# Antibody Fv variants against a putative esterase

The target is a putative esterase from Bacillota.

Target sequence: MNRTEIRVRYSETDQMGVVYHANYLAWFEVGRVEYLRDIGLDYRAMESQGIMVPVLEVNCKYRHPAKYDDIVTVETRLSEVKRAKFYFEYMVFRKEDSELLATGRTEHIFVDSEFRPINLKKQHPQMWEKLNR

Starting Fv, numbered sequentially along each chain: VH: EVQLVQSGAEVKKPGASVKVSCKASGYTSDEDLVHWVRQAPGQGLEWIGGIQPDYDLIVYRRKFQGRVTMTADTSTSTVYMELSSLRSEDTAVYYCARRKEGITGWVWGQGTLVTVSS VL: DVQVTQSPSSLSASVGDRVTITCRSSQSLDNNYLGNTLSWYLHKPGKAPQLLIYEISNRLSGVPDRFSGSGSGTDFTLTISSLQPEDFATYYCMQSNILTATFGQGTKVEIK

Co-folded model of the target and the binder:
């Protein structure tokens, strides 16, 4: 699991200082990128091996609003790894009071540069091992 | 050079199930999906879904969700499509297909006629 | 879901005629997301569908050069430059990506 802190910027908020809901998806991406970096699988390294990781589905459930200048903690975990697909789950908390602001899930697929599914276990066993520990 | 050979024609009663097989010969990749498509009499081609042979990726068209099950046996290079709760409108020729090596276009099996009649 | 519409539904033509079949996708294929592409198939009764054109304009090896594909965005065309007796068939466009496929409703080409 990765924990990443983000200070909410004014540009992410509406006229009432409340974070616009689409920005939570950007925060999920930050958490996902940092998770992969921590295990040695950042997007740049994957691209150098001819691997792309498009998003197939994004789900976000909003509980409480984040506001300008809040510090939010994005908790990101890898919830399931299959040979061609993997899933992240996210929880977004306000740091000050530990309030749960949002939850989310993303679905991803490994593809080559021609958008063919990659069997990660067969084609990239070291990467597979990093995703499975 | 990949060839797809399907199981033979079947006649079924309404409410039954049918399981059609599709065996690949020649070079194959278990990363590519094997797709199932049908054509009812007087109708166009209709995509049903697809399965990656190692079962890691299965996609069903929403219309068939709940009635179709796709499985595979990688040791024999065979995929299966089972359609349950058959109705007369399920009478069709069922095809399997997969990508040709090196391109996005498909190579197709010979087709399997499934007739559903009372 | 991507919708794909072919035009016309059927046509009659003489040997030697130029035939044009169009296919319109509800979504642009320009971005190639998830390998999004369009192909053309020929289908005769009792036979398996036959690939003619893949990735919009690439003719499969062995397909006569009277067949050509073109288009971009949402609009795509199959052209038969000089219709032959063996070209009597139903033609389908297919939009596909790495996961799913959608066929047009088909165009029946009848030879006068």
């Amino acid at each position: 699991m990765n924990r990443t802190e983000i200070r909410v910027r004014y540009s992410e908020t509406d006229q009432m200082g409340v974070v616009y809901h689409a920005n939570y998806l950007a925060w999920f991406e930050v958490g996902r990128v940092e998770y992969l970096r921590d295990i040695g699988l950042d997007y740049r390294a994957m691209e150098s091996q001819g691997i792309m990781v498009p998003v197939l589905e994004v789900n976000c459930k909003y509980r409480h609003p984040a506001k300008y200048d809040d510090i939010v903690t994005v908790e990101t975990r890898l919830s399931e790894v299959k040979r061609a697909k993997f899933y992240f789950e996210y929880m977004v908390f306000r740091k000050e009071d530990s309030e749960l602001l949002a939850t989310g899930r993303t679905e991803h697929i490994f593809v080559d540069s021609e958008f063919r599914p990659i069997n990660l276990k067969k084609q990239h066993p070291q990467m597979w091992e990093k995703l499975n520990r | 050079e990949v060839q797809l050979v399907q199981s033979g024609a079947e006649v079924k009663k309404p409410g039954a199930s049918v399981k059609v097989s599709c065996k690949a010969s020649g070079y194959t990749s278990d990363e590519d999906l094997v797709h199932w498509v049908r054509q009812a009499p007087g109708q166009g081609l209709e995509w049903i879904g697809g399965i990656q042979p190692d079962y890691d990726l299965i996609v069903y068209r929403r219309k068939f969700q709940g009635r179709v099950t796709m499985t595979a046996d990688t040791s024999t290079s065979t995929v299966y499509m089972e359609l349950s709760s058959l109705r007369s409108e399920d009478t069709a020729v069922y095809y399997c297909a997969r990508r040709k090596e090196g391109i996005t276009g498909w190579v197709w099996g010979q087709g399997t006629l499934v007739t559903v009649s009372s | 879901d991507v919708q794909v519409t072919q035009s016309p539904s059927s046509l009659s033509a003489s040997v030697g005629d130029r035939v044009t079949i169009t296919c319109r996708s509800s979504q642009s294929l320009d971005n190639n997301y998830l390998g999004n592409t369009l192909s053309w198939y020929l289908h005769k009764p009792g036979k398996a569908p036959q690939l003619l054109i893949y990735e919009i304009s690439n003719r499969l090896s062995g397909v006569p050069d009277r067949f050509s594909g073109s288009g971009s965005g949402t609009d795509f065309t199959l052209t038969i430059s000089s219709l032959q007796p063996e070209d009597f068939a139903t033609y389908y466009c297919m939009q596909s990506n790495i996961l799913t496929a959608t066929f047009g409703q088909g165009t029946k080409v009848e030879i006068k």

All structures and outcomes described here are computed predictions, and no binding has been measured.

## 1. VH p.Arg99Tyr

VH Arg99, in CDR-H3, rests against target Arg116 despite their shared positive charge. The tyrosine candidate ranks level with the starting sequence, which remains the working design.

Tyrosine keeps the packing without the like charge. VL Ile98 gains contact with target Val111, while VH Glu31 loses target Pro117. The repulsion apparently costs little, or other changes offset its relief.

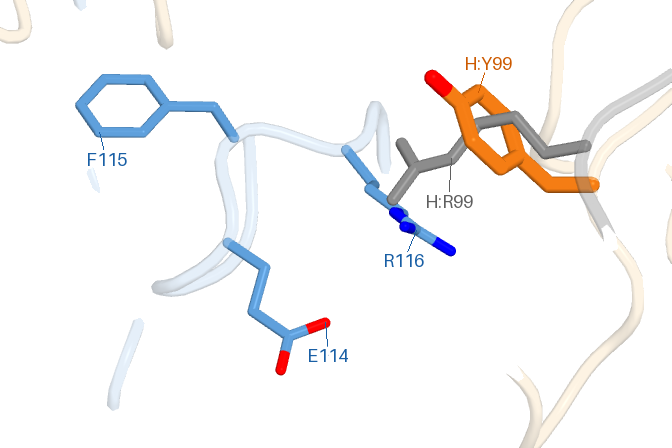
VH p.Arg99Tyr beside target Glu114, Phe115 and Arg116, with the old side chain gray, the new one orange and target residues blue. Dashes in these pictures mark polar contacts in a single prediction; the text goes by what most predictions agree on, which may be fewer bonds.

## 2. VL p.Gly35Tyr

VL Gly35, in CDR-L1, only grazes target Phe115. With tyrosine here, the candidate underperforms in silico and is set aside.

No reliable bound arrangement emerges, so contacts cannot explain the result. The ring may need more room than glycine leaves.

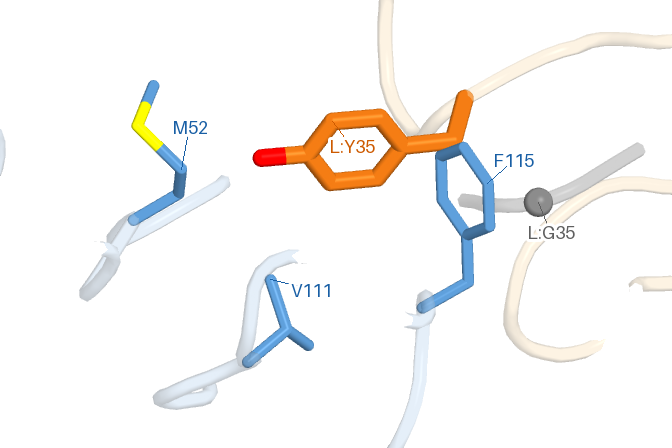
VL p.Gly35Tyr with target Met52, Val111 and Phe115.

## 3. VL p.Asn32Ser

VL Asn32 also lies at the edge of target Phe115. Serine leaves the ranking essentially unchanged and is not retained.

The contact stays marginal, suggesting that either small polar residue serves. VH Tyr55 picks up target Ala84, Ile118 and Asn119, while VH Glu31 loses target Pro117, with no net benefit.

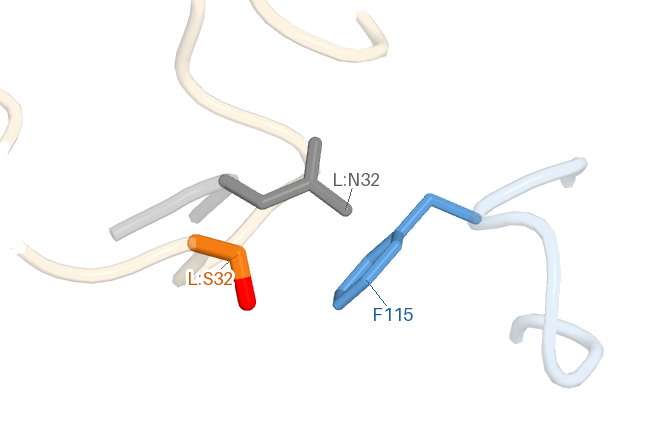
VL p.Asn32Ser next to target Phe115.

## 4. VH p.Asp30Thr

In CDR-H1, VH Asp30 forms a salt bridge with target Lys122. The threonine candidate performs much like the working design, which stays as it is.

Threonine finds no consistent partner. The bridge therefore seems dispensable, as is common for ion pairs that compete with water.

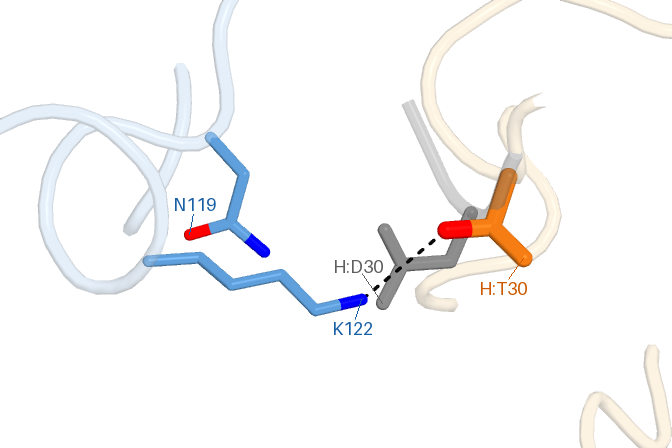
VH p.Asp30Thr with target Asn119 and Lys122.

## 5. VH p.Asp56Tyr

VH Asp56, in CDR-H2, lies against target Lys82 and Arg83 and hydrogen-bonds to the backbone of Arg83 and Ala84. Tyrosine makes no appreciable difference to the rank, so aspartate stays.

The ring spans target Arg83, Ala84, Pro117, Ile118 and Asn119, and the residue hydrogen-bonds to the Pro117 backbone. VH Glu31 and VH Arg99 both lose packing, which may cancel the broader coverage.

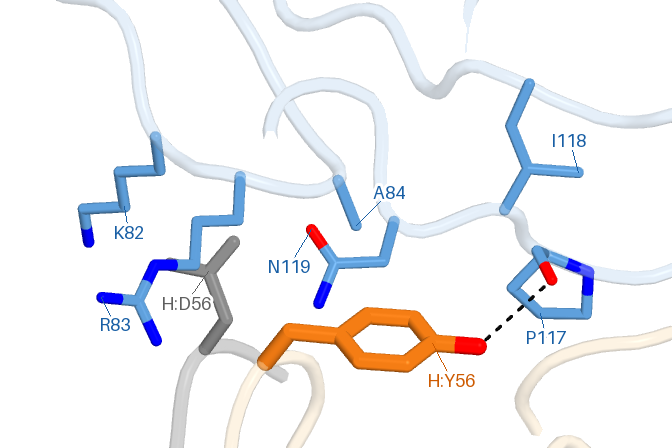
VH p.Asp56Tyr with target Lys82 to Ala84 and Pro117 to Asn119.

## 6. VH p.Thr104Arg

VH Thr104, in CDR-H3, has no persistent contact with the target. The arginine candidate ranks far higher and becomes the working design.

Arginine reaches target Phe115, plausibly because its long chain and flat, cationic tip suit an aromatic ring. VH Leu33 now meets target Pro117, VH Gln52 hydrogen-bonds to that proline's backbone, and VL Ile98 adds target Val111. Although VH Glu31, Asp56 and Arg99 each lose some packing, the shift toward this nonpolar patch may contribute to the gain.

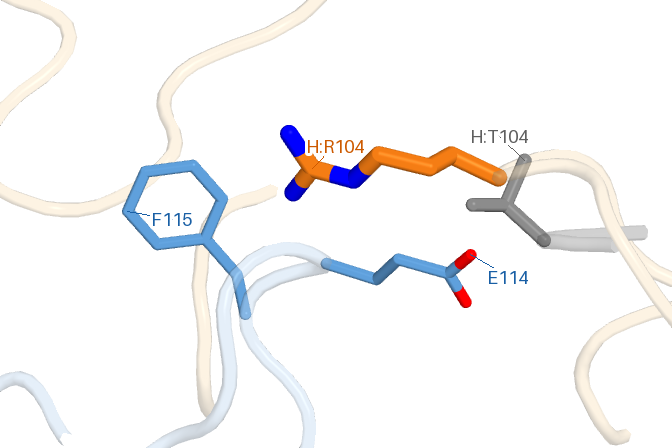
VH p.Thr104Arg beside target Glu114 and Phe115.

## 7. VH p.Glu31Arg

VH Glu31, in CDR-H1, hydrogen-bonds to target Gln123. Reversing its charge yields a rank comparable to the new working design, and the mutation is dropped.

Arginine forms a salt bridge with target Asp112 but also lies against the positively charged target Arg116, and the VH Gln52 hydrogen bond disappears. Gains and losses probably balance.

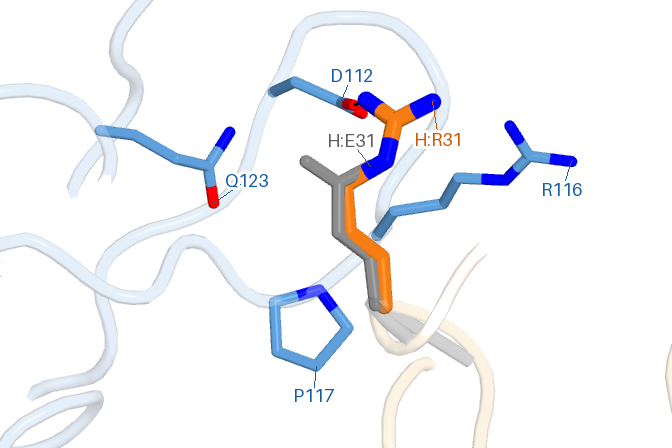
VH p.Glu31Arg with target Asp112, Arg116, Pro117 and Gln123.

## 8. VL p.Gly35Trp

VL Gly35, still only brushing target Phe115, is now replaced by tryptophan. The candidate ranks lower, and glycine remains.

The indole touches target Met52, Pro54, Val111 and Phe115. Its neighbours gain some contacts, but VL Asn32, Tyr33 and Ile98 lose packing against target Phe115, Pro54 and Ile109, respectively. Since both aromatic replacements underperform, the loop likely depends on glycine's small size or backbone freedom.

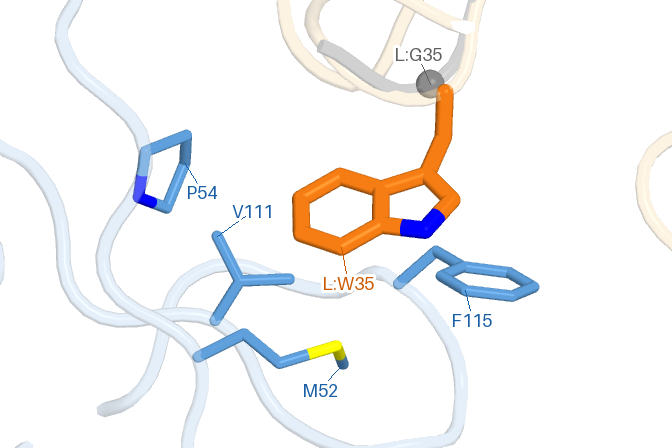
VL p.Gly35Trp with target Met52, Pro54, Val111 and Phe115.

## 9. VH p.Asp32Glu

VH Asp32, in CDR-H1, makes a salt bridge with target Arg116. Lengthening it to glutamate is neutral in silico and is not carried forward.

Glutamate preserves the bridge and adds packing against the same arginine, while VL Leu99 loses target Leu56. Extra reach alone seems to offer little.

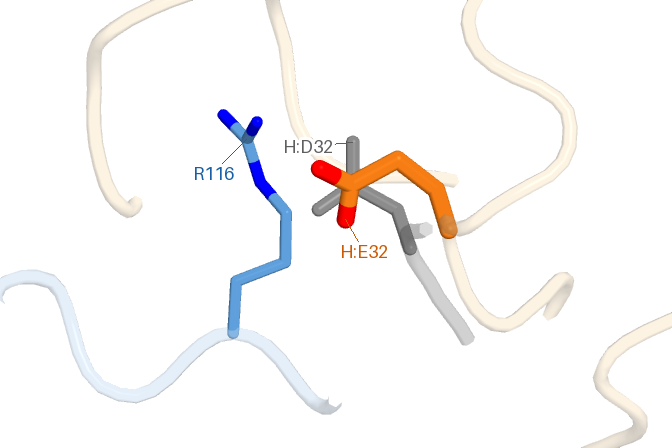
VH p.Asp32Glu beside target Arg116.

## 10. VH p.Asp32Arg

The same VH Asp32, paired with target Arg116, is next changed to arginine. This candidate roughly matches the working design without replacing it.

Like charges now sit close together, and VH Asp30, Glu31 and Leu33 lose contacts. VH Asp54 and Tyr55 engage target Asn119 and Ala84, perhaps in compensation. Charge at VH position 32 does not appear decisive.

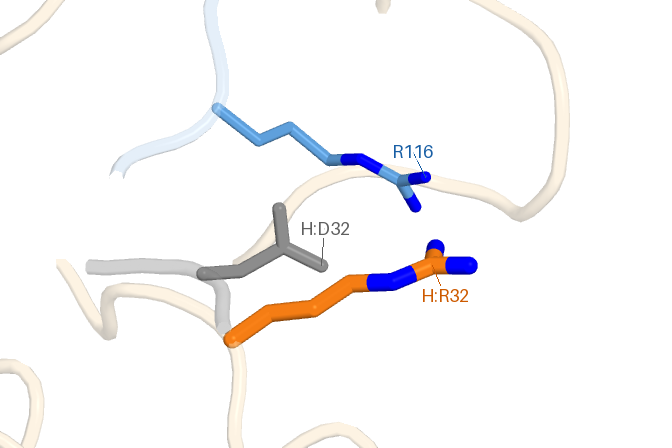
VH p.Asp32Arg beside target Arg116.

## 11. VH p.Leu33Trp

VH Leu33, in CDR-H1, sits against target Pro117. Tryptophan underperforms leucine in silico and is discarded.

Despite its size, the indole hardly reaches the proline. The VH Asp30 salt bridge, the VH Gln52 hydrogen bond and the contact of VL Ile98 with target Ile109 all vanish, suggesting that bulk here disturbs how both chains sit.

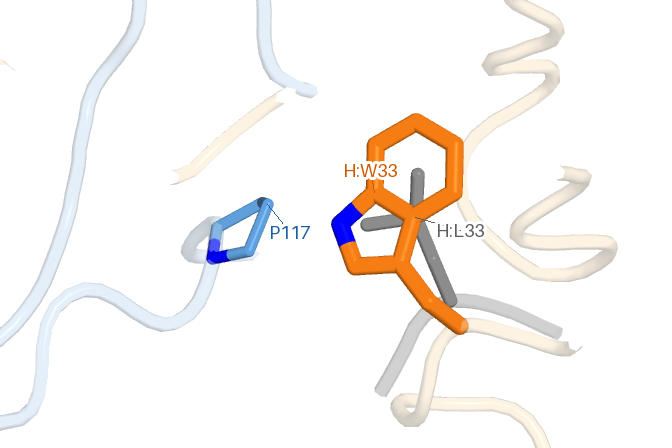
VH p.Leu33Trp next to target Pro117.

## 12. VL p.Tyr33Pro

VL Tyr33, in CDR-L1, touches target Pro54 and hydrogen-bonds to the backbone of target Val53 and Val55. The proline candidate outperforms the working design in silico and takes its place, carrying VH Arg104 along.

Proline only skims target Pro54 and Phe115, so its own contacts do not explain the gain. It may restrict the loop to a useful shape, since VL Leu34 now meets target Pro54. Elsewhere, VH Arg99 regains packing against target Arg116, while the VH Gln52 hydrogen bond and the contact of VL Asn32 with target Phe115 are lost.

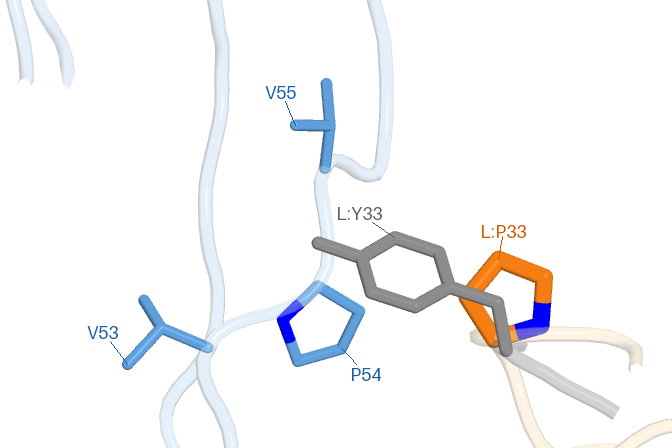
VL p.Tyr33Pro with target Val53, Pro54 and Val55.

## 13. VL p.Ile98Asp

VL Ile98, in CDR-L3, nestles among target Ile109, Val111, Phe115 and Pro117. Aspartate sends the candidate far lower in the ranking, so isoleucine is kept.

The prediction gives no dependable placement for the complex. A likely cause is that a carboxylate would have to shed water against a nonpolar patch, while giving up isoleucine's packing.

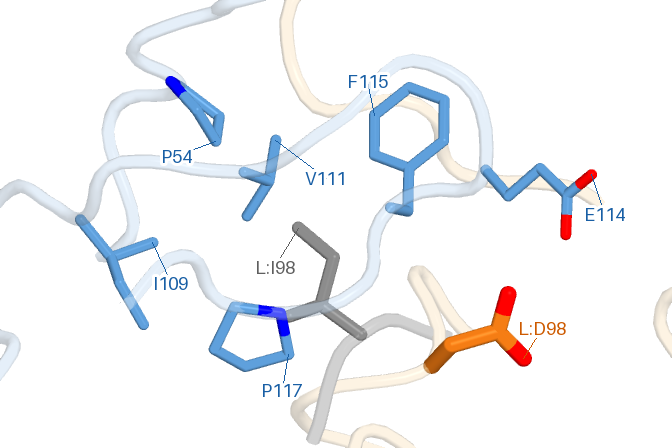
VL p.Ile98Asp with target Pro54, Ile109, Val111, Glu114, Phe115 and Pro117.

## 14. VH p.Asp32Tyr

In the current working design, VH Asp32 makes only glancing contact with target Arg116. With tyrosine, the candidate ranks higher and becomes the working design.

The ring lies against target Arg116, which now forms a salt bridge with VH Glu31. VH Arg99 leaves that arginine and loses its salt bridge to target Glu114, while VH Asp54 and Leu57 gain target Asn119 and Ala84. Because glutamate and arginine are neutral here, aromatic packing seems more useful than a particular charge, although those candidates derive from an earlier working design.

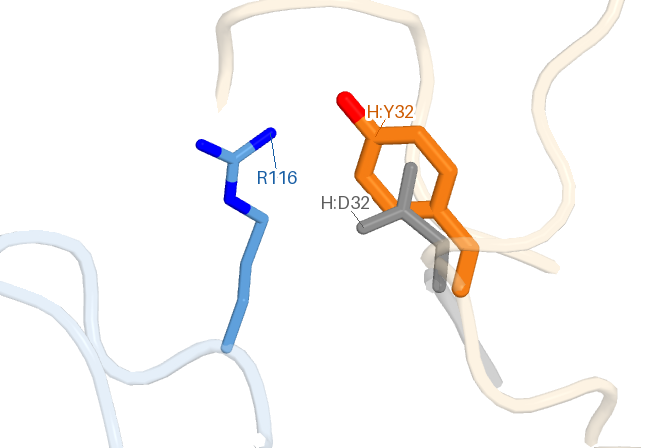
VH p.Asp32Tyr beside target Arg116.

## The final design and the target's preferences

The best design combines VH p.Thr104Arg, VL p.Tyr33Pro and VH p.Asp32Tyr. It ranks far higher than the start, and its interface is predicted with confidence.

Final Fv: VH: EVQLVQSGAEVKKPGASVKVSCKASGYTSDEYLVHWVRQAPGQGLEWIGGIQPDYDLIVYRRKFQGRVTMTADTSTSTVYMELSSLRSEDTAVYYCARRKEGIRGWVWGQGTLVTVSS VL: DVQVTQSPSSLSASVGDRVTITCRSSQSLDNNPLGNTLSWYLHKPGKAPQLLIYEISNRLSGVPDRFSGSGSGTDFTLTISSLQPEDFATYYCMQSNILTATFGQGTKVEIK

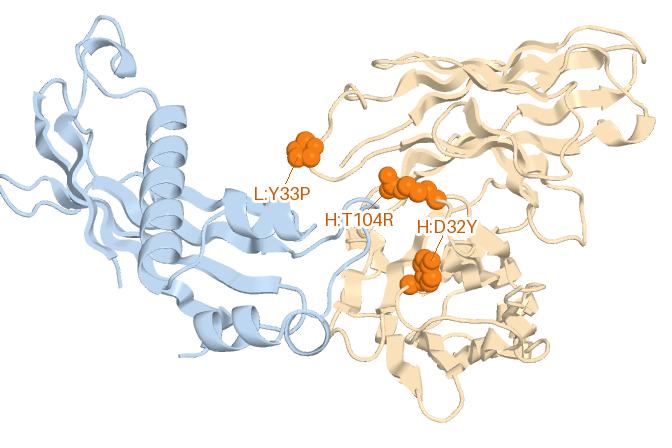
The final complex, with the target pale blue, the binder pale orange and side chains that differ from the start as orange spheres.

The predictions favor a binder that covers the nonpolar patch of target Ile109, Val111, Phe115 and Pro117. The strongest evidence supports a hydrophobic side chain at VL 98 and a long one, here arginine, at VH 104 to reach Phe115. An aromatic residue at VH 32 suits target Arg116, and proline is preferred to tyrosine at VL 33.

Around this centre, VH Gln52, Tyr55 and Leu57 gather on target Pro117, VL Leu34 covers target Pro54, and VL Leu99 meets target Leu56 and Ile109. These binder positions are never mutated, so their ideal side chains remain unknown.

The predictions argue against aspartate at VL 98, aromatic bulk at VL 35 and tryptophan at VH 33. Exchanging charges at VH 30 to 32 changes little, so modelled binding appears to depend more on well-fitted packing than on peripheral salt bridges.